Biochemist: How does a small protein cover a greasy helix flanked by charged residues while also satisfying the backbone of an exposed strand? That is the problem at this site on a Roadblock/LC7 domain-containing protein from a Micrarchaeota archaeon.

The target sequence is: MPEEIAEKKGGKIEEILNEMKAEGIGGALARKDGVIIHSTIALPDIAPGLITRCANISEAIMARMKNSQKEIEIAFANGTIVAVPMKNYIFYGIAKSKDEKRKVLEYSKKAGSVI

The starting minibinder, 76 residues long, is: NVVEETIEVDVEDVDADDEDPVITVTGTIIYKTDDYKELIVEEKAPDGDKYDYYLMRVNKDGTVTIIPLPDDLLAN

Structural biologist: The binder lays its sheet across the helix and pairs its fifth strand with the target's strand. Every structure and effect on binding here is a computational judgment, not a measurement.

Biochemist: What happens to binding in the first trial, with E8→D/V64→L in the binder?

Structural biologist: It likely drops sharply. Binder V64, on the pairing strand, sits against target M62 and I72 and makes backbone hydrogen bonds with E71 and E73, while binder E8 only grazes target R64. Leucine may crowd the pairing, but the variant has no reliable pose, and neither mutation is tested alone.

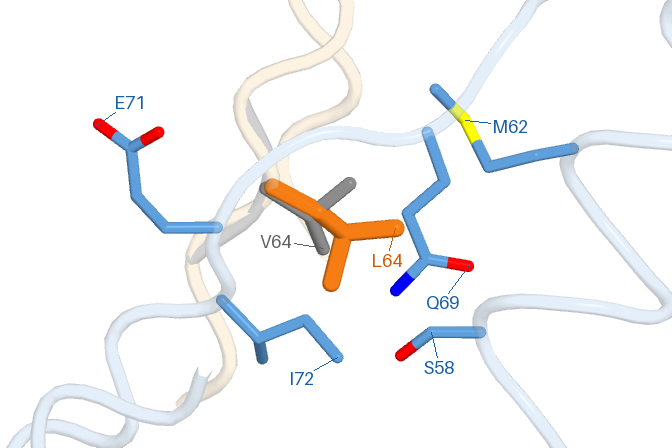
Binder V64→L, with the old side chain gray, the new one orange, and target residues including M62 and I72 blue. Here and below, any dashes link polar atoms that lie close in one sampled model; the text follows the consensus of the predictions, so the two can differ.

Biochemist: Is P46→V/V64→F harmful or helpful?

Structural biologist: Very harmful, by prediction, compared with the start. Binder P46 is in a loop with no lasting target contact, so suspicion falls on the ring replacing valine beside target M62 and I72. That remains an inference, as no convincing complex emerges.

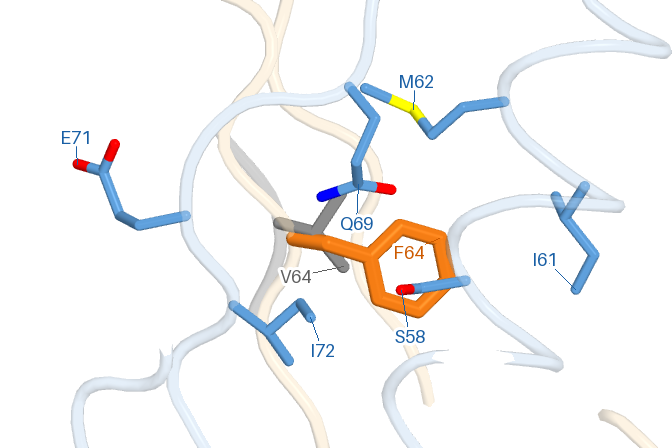
Binder V64→F with target I61, M62 and I72.

Biochemist: What does V14→P/L39→F do to the strength of the complex?

Structural biologist: It is predicted to weaken it. The binder's loop proline keeps valine's contact with target D33 and adds G49 and T52. Binder F39 rests on target I61 and M65, where leucine only brushed I61. Other contacts shift both ways, with binder V41 losing target I61, but they don't clearly explain the decline.

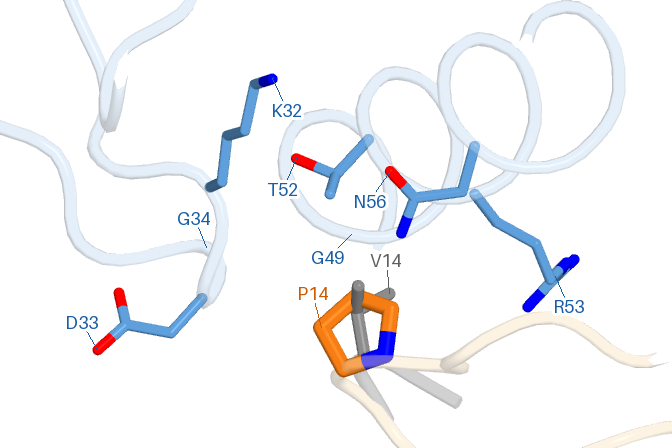
Binder V14→P with target D33, G49 and T52.

Biochemist: After L39→I/V64→F, does the binder attach better than before?

Structural biologist: No, it is expected to attach far less well, so the start remains the best design so far. Binder L39 originally skims target I61, and binder V64 nestles against target M62 and I72; the variant cannot be placed reliably. Enlarging V64 has now fared badly alongside different partner mutations, suggesting limited room.

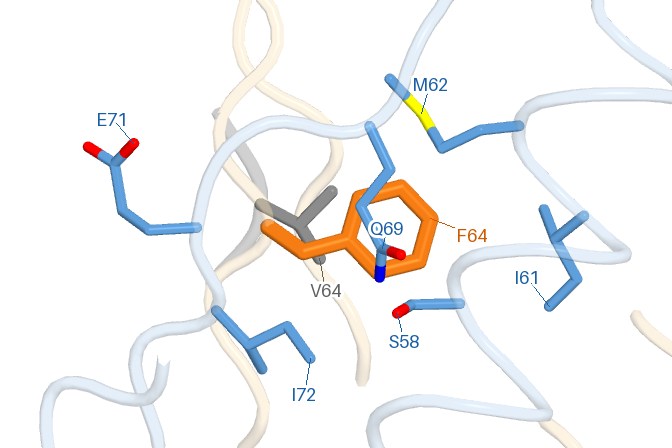
Binder V64→F with target S58, M62 and I72.

Biochemist: Does T65→L make this a better or a worse binder?

Structural biologist: A better one, as modelled, and the mutation is carried forward. On the pairing strand, threonine hardly reaches target E73, whereas leucine lies against it, although binder V58 loses target M65. Glutamate has a hydrocarbon stem beneath its charge, which may suit a nonpolar neighbour.

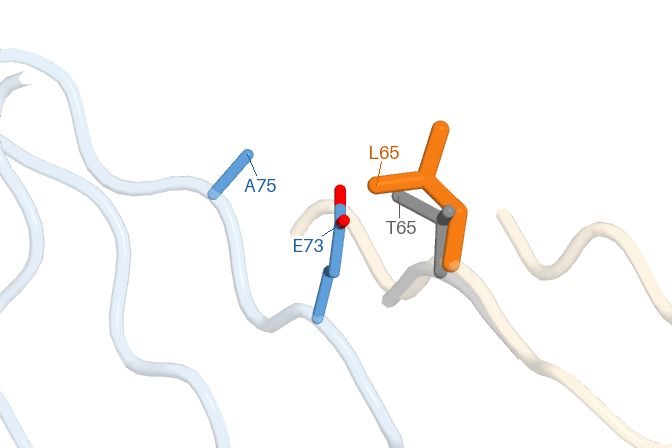
Binder T65→L with target E73 and A75.

Biochemist: What's the verdict on Y54→F?

Structural biologist: Unfavourable, with weaker predicted binding, so tyrosine stays. On the binder's fourth strand, Y54 contacts target C54 and I57; phenylalanine keeps only I57. Removing the hydroxyl may loosen the fit in these surroundings, even though binder I66 gains target I74.

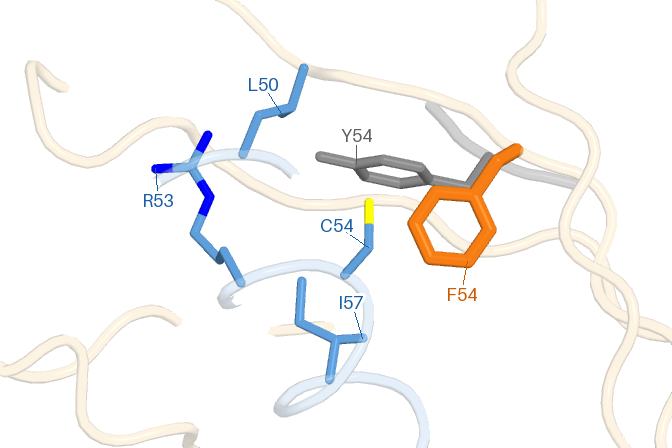
Binder Y54→F with target R53, C54 and I57.

Biochemist: What happens to binding with E8→K/I66→E?

Structural biologist: It likely falls steeply, and no dependable pose remains. Binder E8 makes a backbone hydrogen bond to target R64. Binder I66 covers target C54 and I72 while pairing with the backbone of E73 and A75. Burying a carboxylate there could be costly, and lysine could repel target R64, but this trial cannot separate those effects.

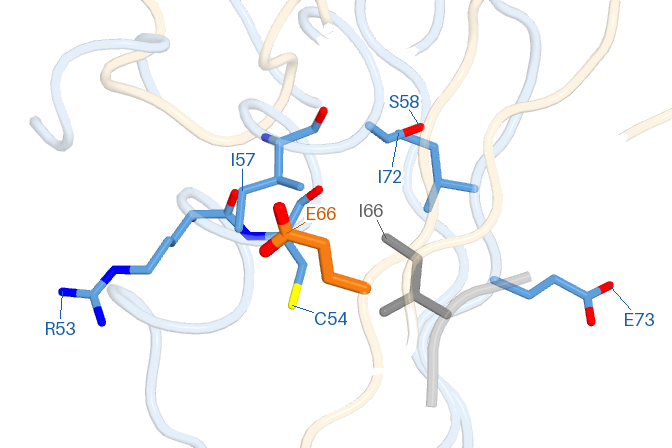
Binder I66→E, laid onto the earlier design's pose, with target C54, I57 and I72.

Biochemist: Is T63→D harmful or helpful?

Structural biologist: Severely harmful, the prediction says. Binder T63, on the pairing strand, leans against target K70 and E71. Aspartate puts a negative charge close to E71, and repulsion probably outweighs any attraction to the lysine.

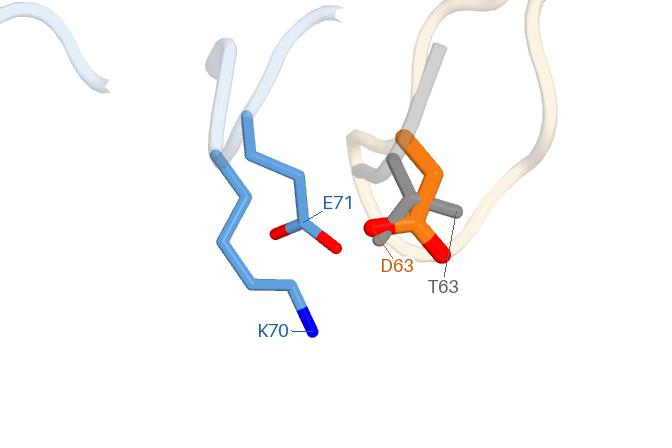
Binder T63→D with target K70 and E71.

Biochemist: What does E43→Y/V58→A do to the strength of the complex?

Structural biologist: It strengthens the modelled complex, so both join L65 in the best design so far. Binder position 43, on the third strand, trades a salt bridge with target R53 for packing against it; aromatic rings often lie well against arginine. Binder A58 only brushes target M62, which valine contacted fully, while binder M56 now reaches it. Either mutation could supply the gain.

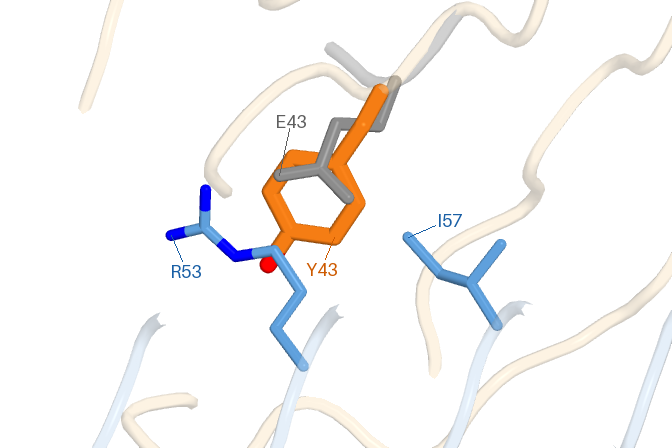
Binder E43→Y with target R53 and I57.

Biochemist: After I7→P/I67→L, does the binder attach better?

Structural biologist: No, predicted binding is about as before, and neither is kept. Proline gives up the contacts of binder I7, on the first strand, with target R64 and M65. Binder L67 settles onto target A75, which isoleucine scarcely reached. Losses and gains may cancel.

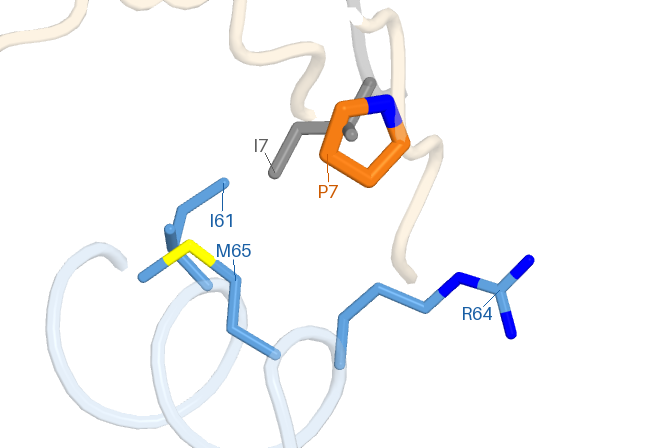
Binder I7→P with target I61, R64 and M65.

Biochemist: Does Y54→F/L73→F give a better or a worse binder?

Structural biologist: A better one, by prediction, and both are carried forward. Going into this trial, binder Y54 hydrogen-bonds to target R53 and touches C54; phenylalanine instead lies against C54 and I57. Binder Y43 also gains target I57, and binder L39 gains target M65. Binder loop position 73 has no persistent target contact either way.

Y54→F alone was unfavourable earlier, so the arrival of Y43 and A58 may have changed what fits, or L73→F may act indirectly. Nothing isolates the cause.

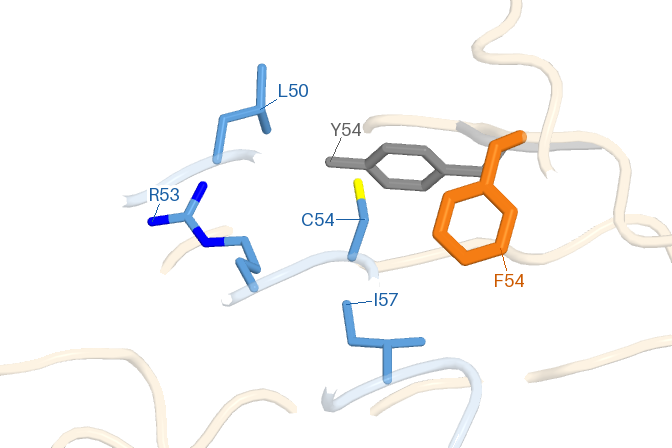
Binder Y54→F with target L50, R53, C54 and I57.

Biochemist: What's the verdict on V22→L/N76→Q?

Structural biologist: Neutral: computed binding is essentially unchanged, and neither is kept. Binder position 22, on the second strand, and position 76, at the tail, make no regular contact with the target before or after.

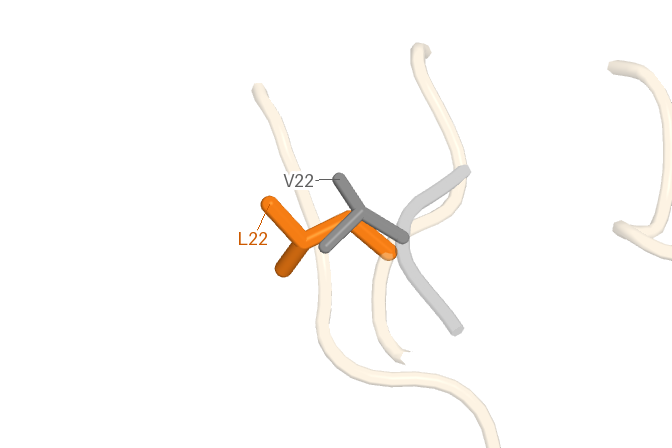
Binder V22→L, with no target residue close enough to draw.

Biochemist: What happens to binding with D72→M/N76→Q?

Structural biologist: It likely stays put, so the design does too. Both positions lie in the binder's terminal loop, and neither engages the target, even with a charge exchanged for a greasy side chain.

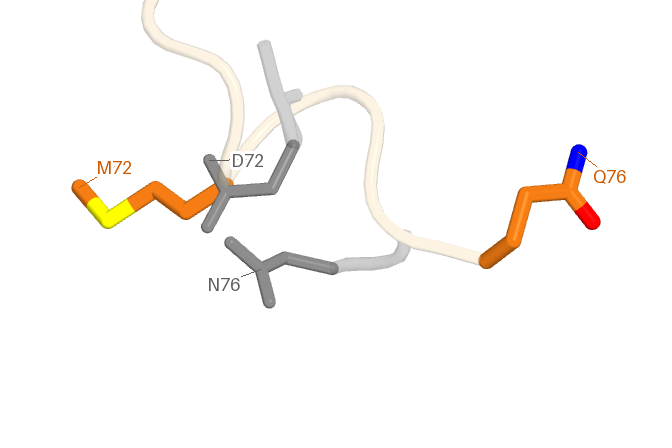
Binder D72→M/N76→Q, with no target residue close enough to draw.

Biochemist: Is V22→L alone harmful or helpful?

Structural biologist: Neither, according to the prediction, and valine stays. The longer side chain still finds no stable contact with the target.

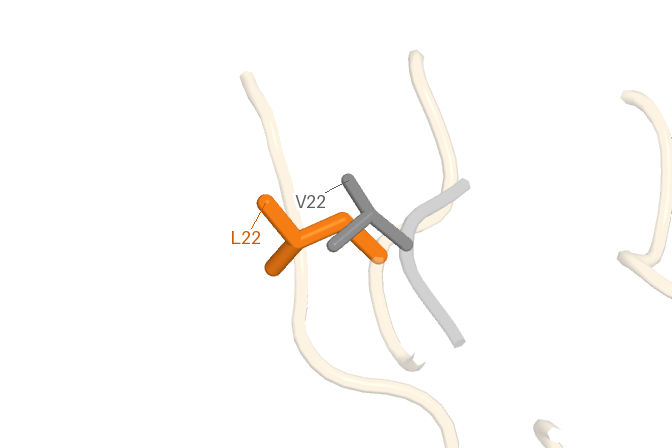
Binder V22→L, with no target residue near enough to show.

Biochemist: What does N59→Y/N76→Q do to the strength of the complex?

Structural biologist: Nothing notable is predicted, and neither is adopted. Binder position 59, on the fourth strand, keeps its backbone hydrogen bond to target N67, which plausibly needs no particular side chain. The tail stays unengaged, and binder V14 loses target D33, G34 and G49 without evident cost.

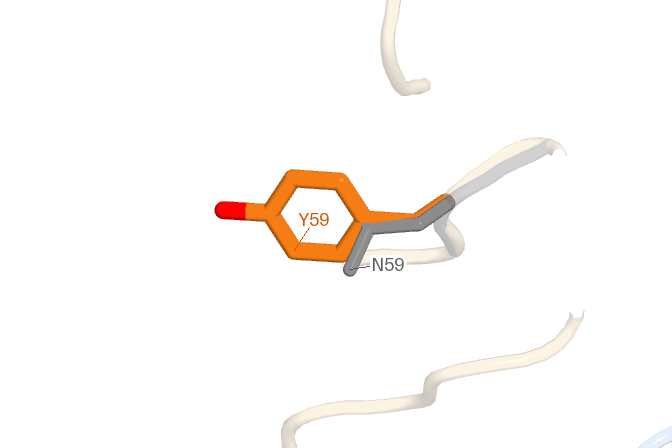
Binder N59→Y, with no target residue close enough to draw.

Biochemist: After G62→D, does the binder attach better?

Structural biologist: No, it is expected to attach about as before, so glycine stays. Binder G62 begins the pairing strand, bonding to the backbone of target K70 and E71. Aspartate keeps the K70 bond, rests against target S68 and K70, and hydrogen-bonds to S68. However, the E71 bond goes, as do those from binder N59 and K60 to target N67, which looks like an even exchange.

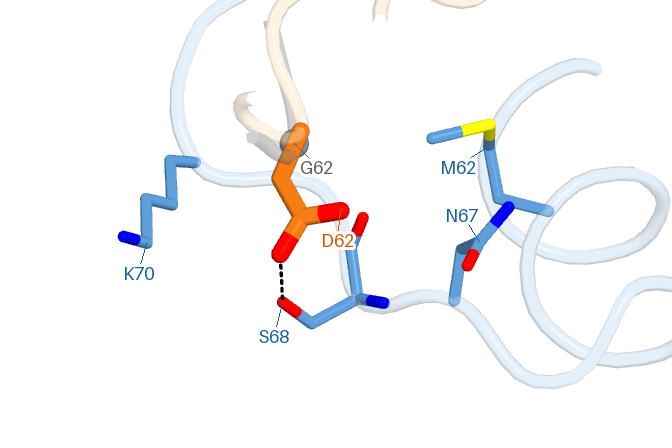
Binder G62→D with target N67, S68 and K70.

Biochemist: Which design is best overall?

Structural biologist: The one carrying E43→Y/Y54→F/V58→A/T65→L/L73→F. It is predicted to bind far better than the start, with a confidently modelled interface.

Its sequence is: NVVEETIEVDVEDVDADDEDPVITVTGTIIYKTDDYKELIVEYKAPDGDKYDYFLMRANKDGTVLIIPLPDDFLAN

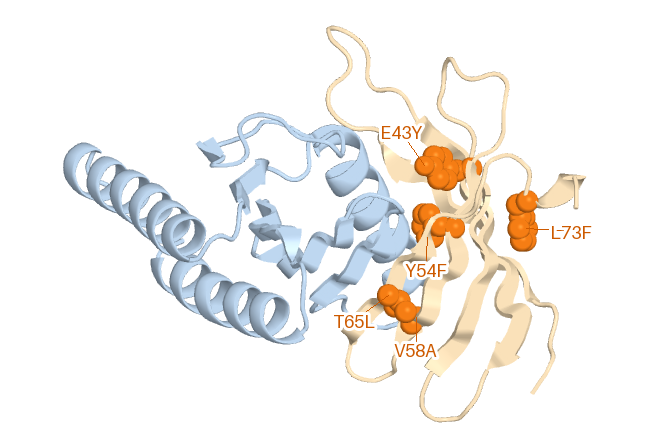
The whole final complex, with the target pale blue, the binder pale orange, and side chains that differ from the start as orange spheres.

Biochemist: So what does this target want from a binder?

Structural biologist: The predictions favor a strand whose backbone pairs with target K70, E71, E73 and A75, here through binder G62, V64 and I66. On that strand they favor compact valine at 64, nonpolar isoleucine at 66, uncharged threonine at 63, and leucine at 65, the only gain traced to a single mutation.

Over the helix, they favor a nonpolar sheet face, with binder V25, L39, V41 and M56 covering target I57, I61, M62 and M65. Aromatic binder residues Y43 and F54 suit the patch around target R53, C54 and I57, although each arrived with another mutation, and F54 fared worse on its own in an earlier design.

They argue against a negative charge at binder position 63 and, less directly, against one at 66 or extra bulk at 64. Mutations away from the interface mostly change little, and extra contacts alone do not ensure stronger predicted binding.